How does an antibody grip a surface where greasy side chains lie among histidines, amides and charges? It has to cover the hydrophobic parts while offering a partner to the polar groups it takes away from water. That is the problem posed by this largely helical site on small, acid-soluble spore protein I from Bacillales.

Here is the target: MNIASLDLRQAVLHNMHGSSESDVRHTITDAITSGEEKMLPGLGVLLEVFWKNSSAEEQKRFIDIVQQNV

And here is our starting antibody Fv: VH: EVQLVQSGAEVKKPGESLKISCKGSGYDVTSYWIGWVRQMPGKGLEWMGDIFLDDSYTTYSEKFKVQVTISADKSISTAYLQWSSLKASDTAMYYCARISRAGPTGGGRAMDYWGQGTLVTVSS VL: DIVMTQTPLSLSVTPGQPASISCRSSQSLDSSFLGIGLHWYLQKPGQSPQLLIYKASNRASGVPDRFSGSGSGTDFTLKISRVEAEDVGVYYCSQELYLPSTFGQGTKVEIK

Predicted structure:
């Protein structure tokens, strides 16, 4: 994987440290609404944060929704 | 009004330690990052690192990571830049700056308010 | 590290004339996800830097409208529509998108 991918993870985590709930929500919704492929790696970093900091129950709810709608 | 007030100029000898300060007022200091910027005599600006005051989460430039320590005491709204052993090459002006919030309505982490600078002179 | 290259490095301007400063980054600053992390600062003689333009095109509080910023990707421009004596100093662009944050070399603006 190239260096740009690693730089993005650090950039997202650094830039979003200390963000309010509203800022996080707007960042996610703006990325999804744009529909641009360039947004996907950033959303992937946020998914990684969610996965590492959520319960098995929360993870299962996520998996169930994805499984049912792909 | 937002203000960042830095500690006064320092004249030191090589090998001495030093801790300079940056005190914020006029805003909720714990909700913002404070960045440190070096300007060597006659030179441009260099980002050294930053710290989020609420939890002291700290990020360093690799160039400065082993040379300085960035810390904070949020109870007195103050960030610090510290050397354990100064070198003559550390002679420079050091600025602190408030880093604006990220996010759609924020300032894109621009350094929107700057301290007055602390001149550090290191000579034998 | 992202290299920020300013041109020109020095600019001597007759009062009342326009000025233009270019900043080019070694990688795109259009993250899409994080927005544009390109900013402009002015350091007047003997003073601390002050923010002029943030996110490429937004004027900071108190900055006169003769200052404007534009650009995207790797190419950004700061324009002063009519240079005044108080505008002398060194102008820096910076990026605050990728670590480490980096500054351009500076453009010194003087009055003829």
């Amino acid at each position: 994987m190239n260096i740009a991918s690693l730089d993005l993870r650090q950039a997202v985590l650094h830039n979003m440290h200390g963000s309010s709930e509203s800022d996080v929500r707007h960042t996610i919704t703006d990325a999804i609404t744009s529909g641009e492929e360039k947004m996907l790696p950033g959303l992937g970093v946020l998914l990684e944060v969610f996965w590492k900091n959520s319960s098995a129950e929360e993870q299962k709810r996520f998996i169930d929704i994805v499984q049912q709608n792909v | 009004e937002v203000q960042l007030v830095q500690s006064g100029a320092e004249v030191k000898k090589p090998g001495e330690s030093l801790k300079i300060s940056c005190k914020g007022s006029g805003y909720d200091v714990t909700s913002y990052w404070i960045g440190w910027v070096r300007q060597m005599p006659g030179k441009g600006l260099e980002w050294m690192g930053d710290i989020f005051l609420d939890d002291s989460y700290t990020t360093y430039s690799e160039k400065f990571k082993v040379q300085v320590t960035i810390s904070a005491d949020k109870s007195i709204s103050t960030a610090y830049l510290q050397w354990s052993s100064l070198k003559a090459s550390d002679t420079a002006m050091y600025y602190c700056a408030r880093i604006s919030r990220a996010g759609p309505t924020g300032g894109g982490r621009a350094m929107d308010y700057w301290g007055q600078g602390t001149l550090v002179t290191v000579s034998s | 590290d992202i290299v920020m290259t300013q041109t020109p490095l020095s600019l001597s301007v007759t009062p009342g004339q326009p000025a233009s400063i270019s900043c080019r980054s070694s990688q795109s600053l259009d993250s899409s996800f994080l927005g544009i992390g390109l900013h402009w600062y002015l350091q007047k003689p003997g003073q601390s830097p002050q923010l002029l333009i943030y996110k490429a095109s937004n004027r900071a509080s108190g900055v006169p409208d003769r200052f404007s910023g534009s650009g995207s990707g790797t190419d950004f421009t700061l324009k002063i529509s009519r240079v005044e004596a108080e505008d002398v100093g060194v102008y820096y662009c910076s990026q605050e998108l990728y670590l480490p944050s980096t500054f351009g070399q500076g453009t010194k603006v003087e009055i003829k």

Binder residues carry HC or LC for heavy or light chain, and residues without a prefix belong to the target. Numbering runs sequentially along each chain. Every structure, and every gain, loss or tie, is a computational estimate rather than a measurement.

At the start, HC Trp33, HC Asp50, HC Asp55 and HC Arg109 make hydrogen bonds around His14 and His17. LC Phe33 lies against a mostly hydrophobic patch that includes Val12, Met39, Leu43 and Leu46. This design is the current lead, and each variant is built on whichever design leads at the time.

## Variant 1

We begin with HC Arg109Leu and LC Phe33Arg, and the variant comes out far behind in the prediction. No reliable bound arrangement emerges, so we can only reason from the old contacts. Leucine cannot keep arginine's hydrogen bond to His14, and a charge probably suits the hydrophobic patch poorly.

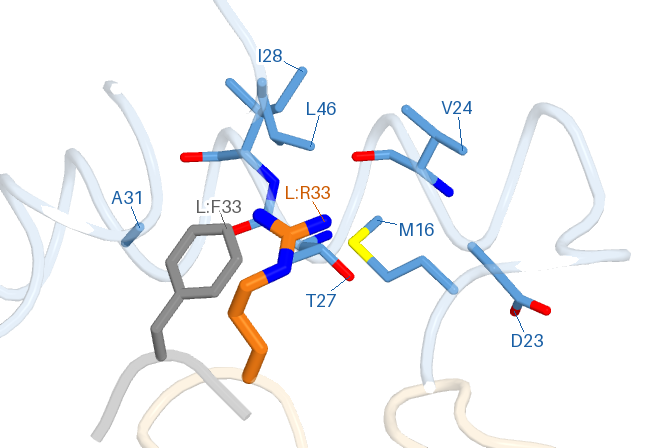
LC Phe33Arg is laid onto the earlier design's pose near Thr27, Ala31 and Leu46, with the old side chain gray, the new one orange and target residues blue. Dashes in these pictures mark polar contacts in a single prediction; the text counts only contacts that most of the models share.

## Variant 2

Next come HC Ala102Gly, HC Thr105Arg and LC Phe33Leu. The modelled interface improves, and this becomes the current lead. In CDR-H3, where threonine had no stable contact, HC Arg105 hydrogen-bonds to His26 and forms a salt bridge with Asp30. The new glycine largely lets go of Asn15, whose hydrogen bond passes from the backbone of LC Leu97 to that of HC Gly103. LC Leu33 keeps Val12, Thr27 and Gly42 within a smaller footprint. The added polar contacts plausibly help, but we cannot divide the credit.

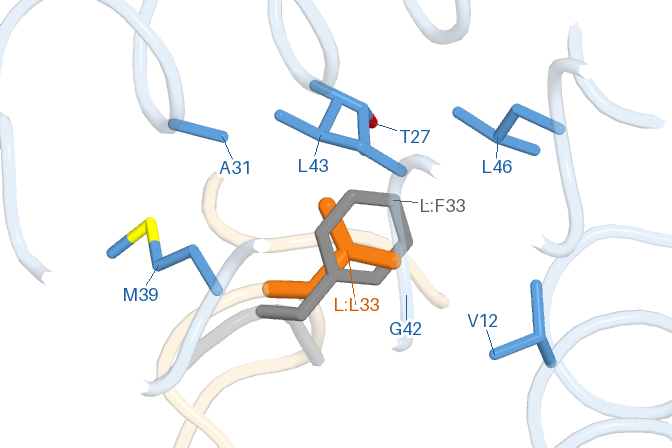
LC Phe33Leu is shown beside Val12, Thr27 and Gly42.

## Variant 3

LC Ser32Gly with LC Leu99Ile is superior by the score, and both are carried forward. Glycine gives up most of serine's packing against Lys38 and Met39, while nearby LC Asp30 gains a salt bridge to Lys38. Perhaps a more flexible CDR-L1 lets those charges meet. The isoleucine keeps His14 but leaves Gln10.

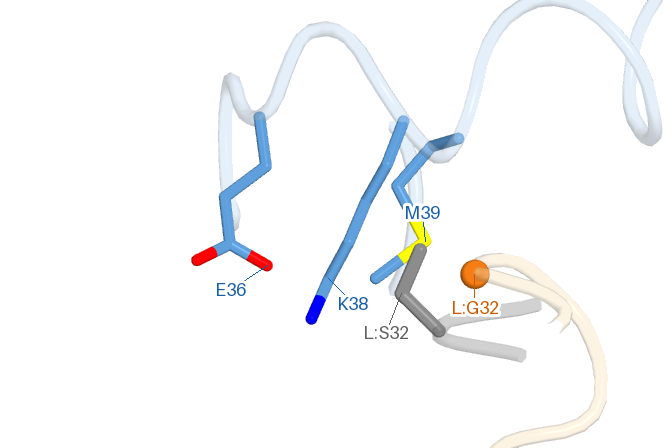
LC Ser32Gly appears with Glu36, Lys38 and Met39.

## Variant 4

LC Leu33Asn, LC Glu96Gln and LC Tyr98Ile together give a predicted loss. In the current lead, LC Leu33 reaches Val12, Thr27, Gly42, Leu43 and Leu46. Asparagine meets only Met39 and Gly42, suggesting that an amide serves this patch poorly. The isoleucine trades Ala11 for Leu6, the glutamine merely grazes Asn15, and HC hydrogen bonds to His14 and Asn15 disappear.

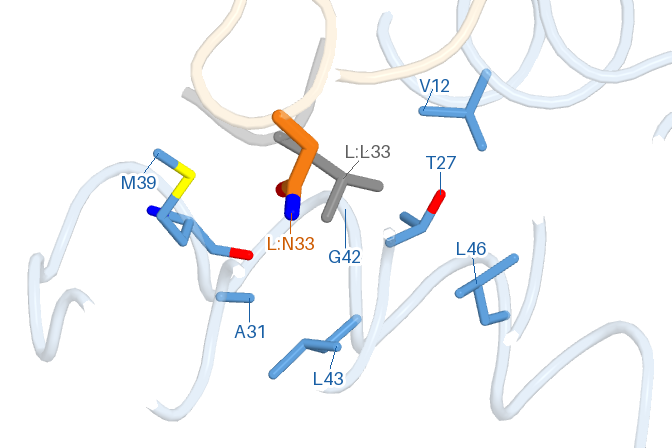
LC Leu33Asn is drawn with Val12, Met39, Gly42 and Leu46.

## Variant 5

With HC Pro104Val, HC Arg109Tyr and LC Leu33Tyr, the modelled interface deteriorates sharply. The old residues contact Thr27, His14 and the hydrophobic patch, respectively. The variant cannot be placed on the target with confidence, so no new contacts tell us which replacement matters.

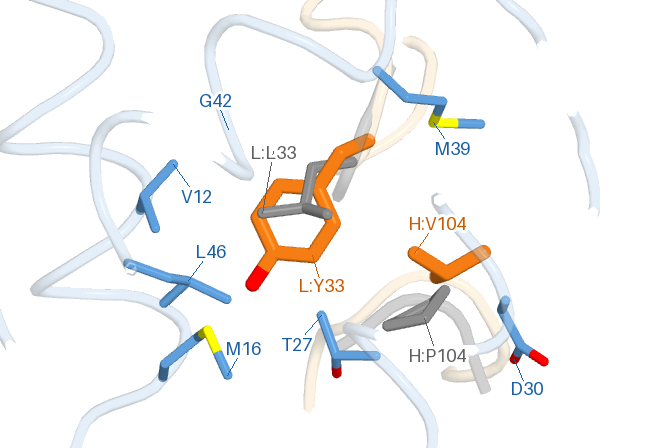
LC Leu33Tyr and HC Pro104Val appear with Val12, Thr27 and Asp30.

## Variant 6

HC Gly102Ser plus LC Ser31Asn is expected to reduce affinity. The new serine packs against Asn15 and hydrogen-bonds to its backbone, but the bond from HC Gly103 to Asn15 gives way to one from LC Leu97. LC Asn31 only brushes Leu8 and Lys38. An added hydrogen bond may not repay a rearrangement of its neighbours.

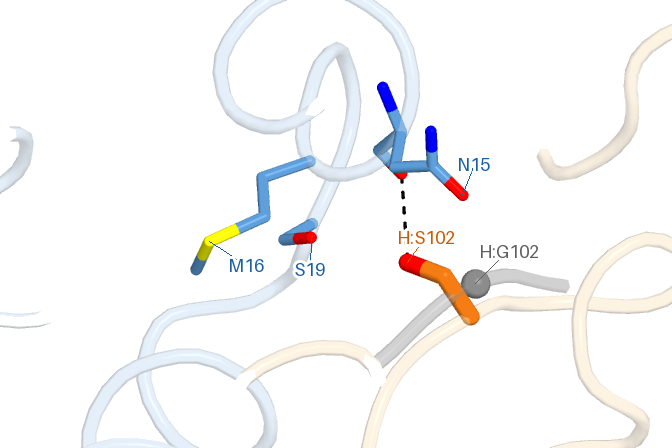
HC Gly102Ser is shown near Asn15, Met16 and Ser19.

## Variant 7

HC Pro104Ser plus LC Tyr98Trp is expected to enhance affinity, and the pair joins the current lead. Proline simply rested on Thr27. Serine, which offers both a hydroxyl and a backbone NH, hydrogen-bonds with Thr27, Asp30 and the backbone of His26. In CDR-L3, tryptophan keeps Asp7 and Ala11 and spreads its larger ring over Leu6 and Leu8. Either replacement, or both, could account for the gain.

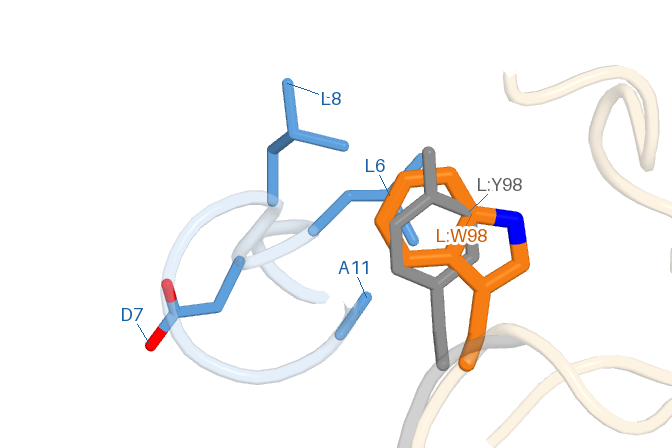
LC Tyr98Trp is drawn beside Leu6, Asp7, Leu8 and Ala11.

## Variant 8

HC Trp33Leu with HC Arg109Gln comes out about level in the prediction, so the current lead stays. Leucine loses tryptophan's hold on His17 and scarcely reaches His14. Glutamine, however, hydrogen-bonds to both the side chain and backbone of His14, and HC Asp50 and HC Tyr57 gain packing there. These effects may offset each other.

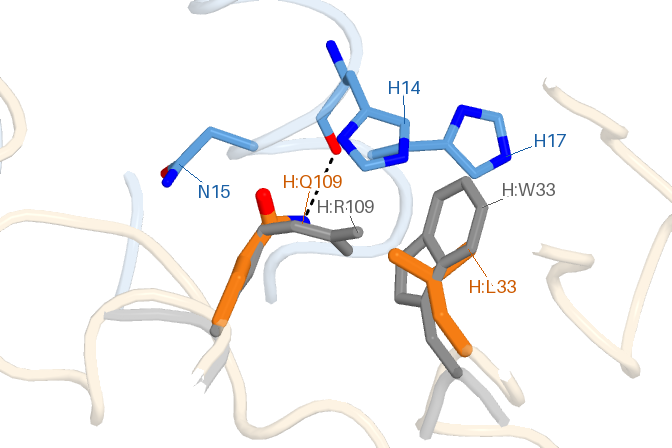
HC Arg109Gln and HC Trp33Leu appear with His14, Asn15 and His17.

## Variant 9

Now take HC Tyr57Asn, HC Thr59Ile and HC Gly102Arg, which are far inferior by the score. The first two retain their contacts with His17 and His14. The arginine reaches Asn15, Met16 and Ser19, but HC Ser104 and HC Arg105 both lose hydrogen bonds to His26. Its bulk may be displacing CDR-H3.

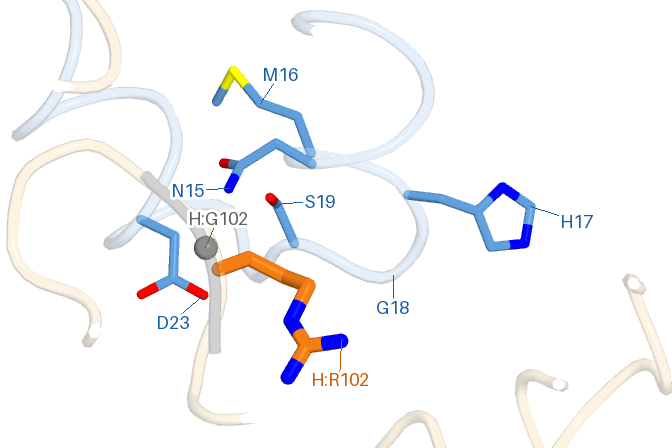
HC Gly102Arg is shown with Asn15, Met16 and Ser19.

## Variant 10

Combining HC Gly102Ser, LC Leu33Phe and LC Trp98Tyr brings a predicted loss. Phenylalanine adds Met16 and Ala31, whereas tyrosine surrenders Asp7 and Leu8. With serine against Asn15, the HC Gly103 hydrogen bond again vanishes. Wider coverage of one patch apparently does not make up for the changes elsewhere.

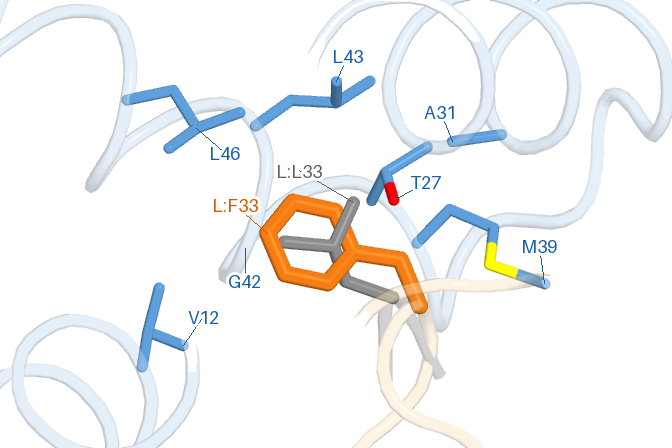
LC Leu33Phe is drawn among Val12, Thr27, Ala31 and Leu43.

## Variant 11

HC Trp33Phe, HC Phe52Pro and HC Tyr57Ala come out behind in the prediction. Phenylalanine still touches both histidines, but it lacks the indole NH and loses the bond to the His17 backbone. Proline keeps His17 without Gly18, and alanine makes no lasting contact. Thinning this aromatic wall is a likely cost.

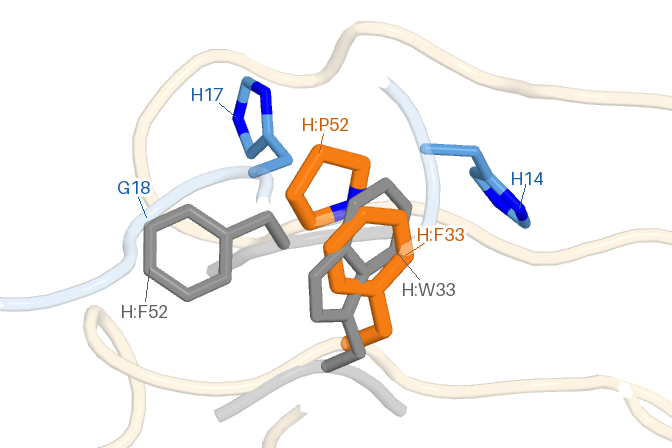
HC Trp33Phe and HC Phe52Pro are shown beside His14, His17 and Gly18.

## Variant 12

With HC Arg109Ala and LC Leu33Tyr, the modelled interface deteriorates. Alanine abandons His14, and HC Arg101 picks up that histidine while losing its salt bridge to Asp23. Tyrosine finds Leu8 and the backbone of Ala11, but leaves Thr27, Leu43 and Leu46. In both places, new contacts seem to come at the expense of established ones.

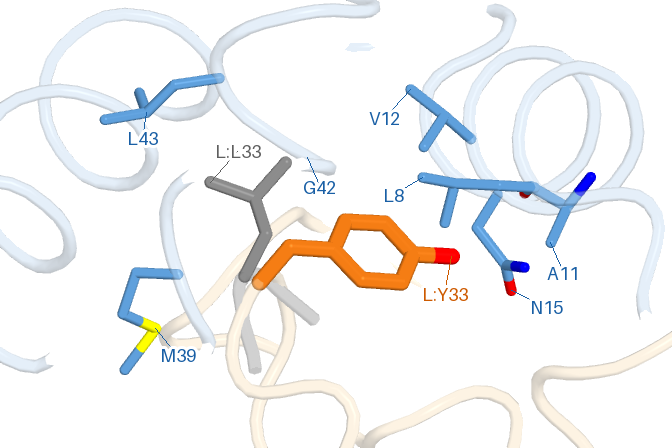
LC Leu33Tyr appears near Leu8, Ala11, Val12 and Gly42.

## Variant 13

LC Trp98Asp with LC Ile99Tyr is inferior by the score. A broad ring covering Leu6, Asp7, Leu8 and Ala11 becomes a carboxylate close to Asp7, where repulsion is likely. The tyrosine gains a hydrogen bond to His14, but HC Asp50 loses its own.

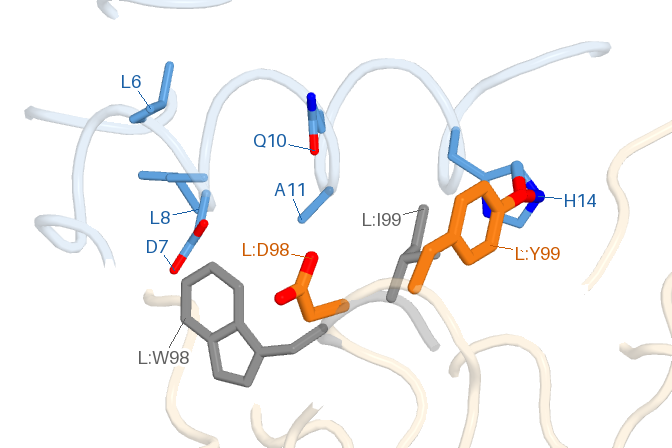
LC Trp98Asp and LC Ile99Tyr are drawn with Asp7, Gln10 and His14.

## Variant 14

LC Ser31Pro, LC Leu33Glu and LC Leu97Asn are together expected to reduce affinity. The proline and asparagine, like their predecessors, hardly meet the target. Glutamate hydrogen-bonds to the Leu43 backbone but loses leucine's packing with Val12, Leu43 and Leu46. One bond probably cannot pay for bringing a charge into greasy surroundings.

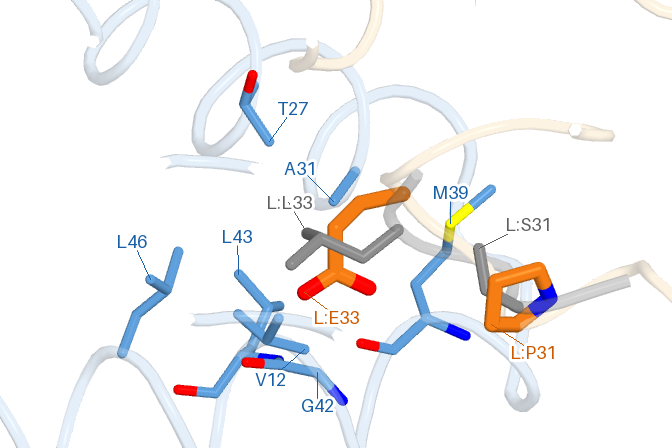
LC Leu33Glu and LC Ser31Pro appear with Thr27, Gly42 and Leu43.

## Variant 15

LC Leu33Phe, this time with LC Ser101Asn, comes out behind in the prediction. Phenylalanine keeps all of leucine's partners and adds Met16 and Ala31, while asparagine just skims His14 from a previously disengaged position. The contacts do not explain this result.

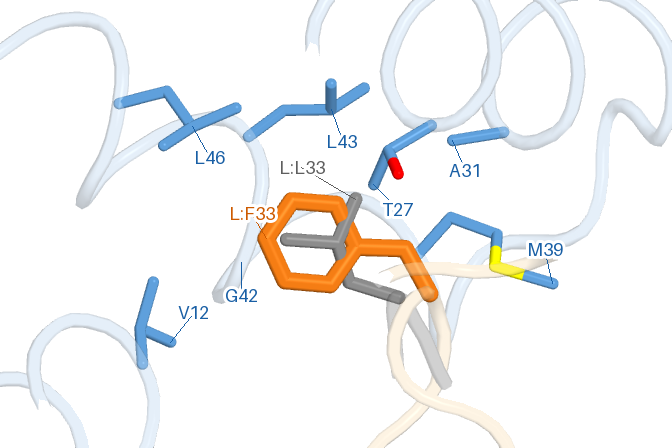
LC Leu33Phe is shown with Val12, Ala31, Leu43 and Leu46.

## Variant 16

HC Asp55Tyr and HC Arg105Tyr produce a large predicted loss. HC Tyr55 touches His17 without aspartate's hydrogen bond. HC Tyr105 hydrogen-bonds to Asp30 but cannot form a salt bridge, and hydrogen bonds to His26 go, along with the pairing of HC Arg101 and Asp23. Neutral rings appear to be poor substitutes in this polar network.

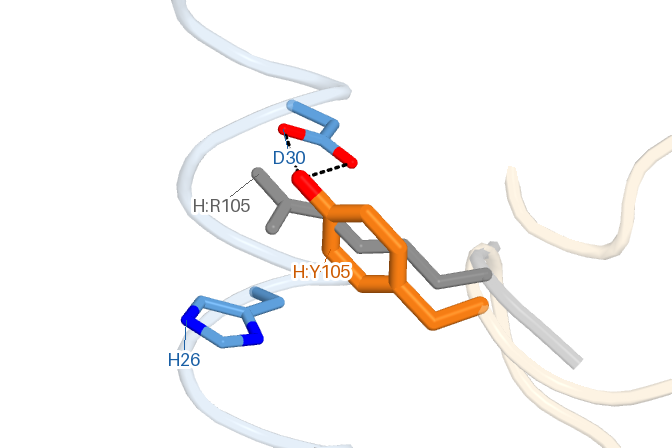
HC Arg105Tyr is drawn next to His26 and Asp30.

## Variant 17

HC Phe52Leu, HC Gly102Tyr and LC Leu34His are far inferior by the score. The new leucine only grazes His17 and Gly18, and histidine forfeits the packing of LC Leu34 against Val12, Asn15 and Met16. Tyrosine now covers Asn15 and Met16, but the hydrogen bonds around His14 and Asn15 are reshuffled, which suggests crowding.

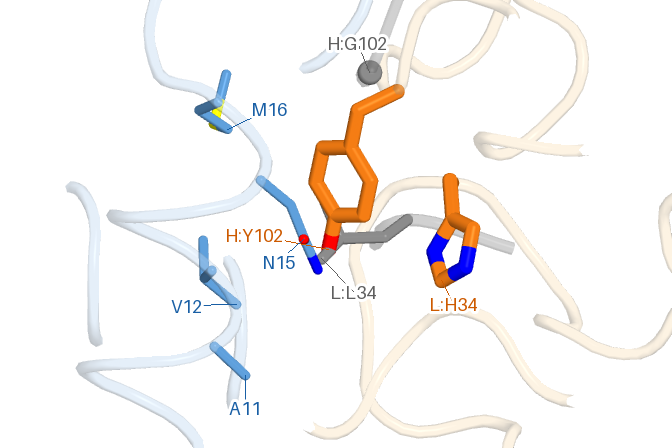
LC Leu34His and HC Gly102Tyr appear beside Val12, Asn15 and Met16.

## Variant 18

With HC Gly102Ala, LC Leu33Phe and LC Leu34Phe, the modelled interface deteriorates greatly. LC Phe34 keeps leucine's partners, LC Phe33 trades Val12 for Ala31, and alanine settles against Asn15 as the HC Gly103 bond disappears. Adjacent rings may be too bulky, though these modest contact changes leave the size of the loss unexplained.

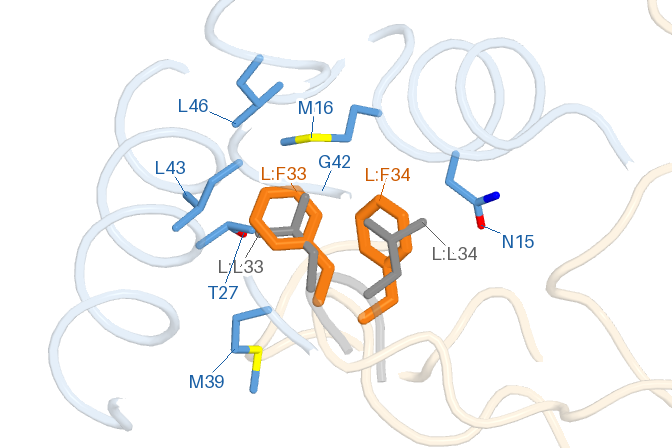
LC Leu33Phe and LC Leu34Phe are shown with Asn15, Met16, Thr27 and Leu43.

## What this target wants

The best design overall is variant 7, carrying HC Ala102Gly, HC Pro104Ser, HC Thr105Arg, LC Ser32Gly, LC Phe33Leu, LC Tyr98Trp and LC Leu99Ile. It comes out far ahead of the start in the prediction, with moderate confidence in its modelled interface.

Its sequence is: VH: EVQLVQSGAEVKKPGESLKISCKGSGYDVTSYWIGWVRQMPGKGLEWMGDIFLDDSYTTYSEKFKVQVTISADKSISTAYLQWSSLKASDTAMYYCARISRGGSRGGGRAMDYWGQGTLVTVSS VL: DIVMTQTPLSLSVTPGQPASISCRSSQSLDSGLLGIGLHWYLQKPGQSPQLLIYKASNRASGVPDRFSGSGSGTDFTLKISRVEAEDVGVYYCSQELWIPSTFGQGTKVEIK

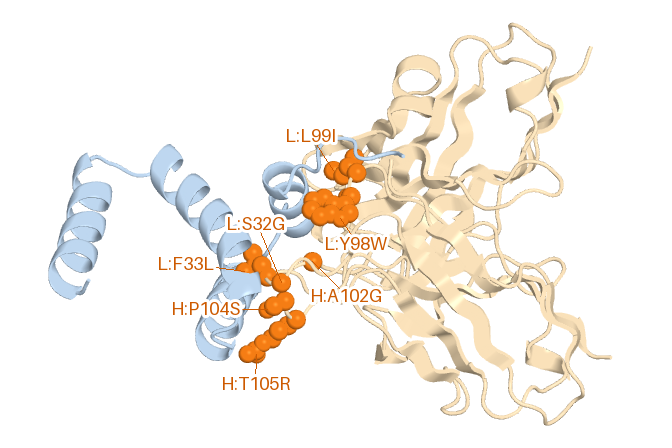
The whole final complex shows the target in pale blue, the binder in pale orange and the side chains that differ from the start as orange spheres.

Because replacements always come in groups here, preferences at single positions are inferences. In CDR-H3, the predictions favor polar partners for the helix bearing Asp23, His26 and Asp30: HC Arg101 and HC Arg105 for salt bridges, and HC Ser104 for hydrogen bonds. They also favor HC Gly102, beside the backbone bond to Asn15, since every variant that restores a side chain there falls behind.

Around His14 and His17, they favor aromatic packing from HC Trp33, HC Phe52 and HC Tyr57, with hydrogen bonds from HC Asp50, HC Asp55 and HC Arg109, although HC Gln109 paired with HC Leu33 does about as well. For the hydrophobic surfaces, they favor LC Leu33 and LC Leu34 around Val12 and the broad ring of LC Trp98 over Leu6 and Leu8. At the edge, LC Gly32 accompanies a salt bridge from LC Asp30 to Lys38.

The predictions argue against polar, charged or aromatic replacements for those two leucines, an acid facing Asp7, and extra contacts bought by disturbing the hydrogen bonds of CDR-H3.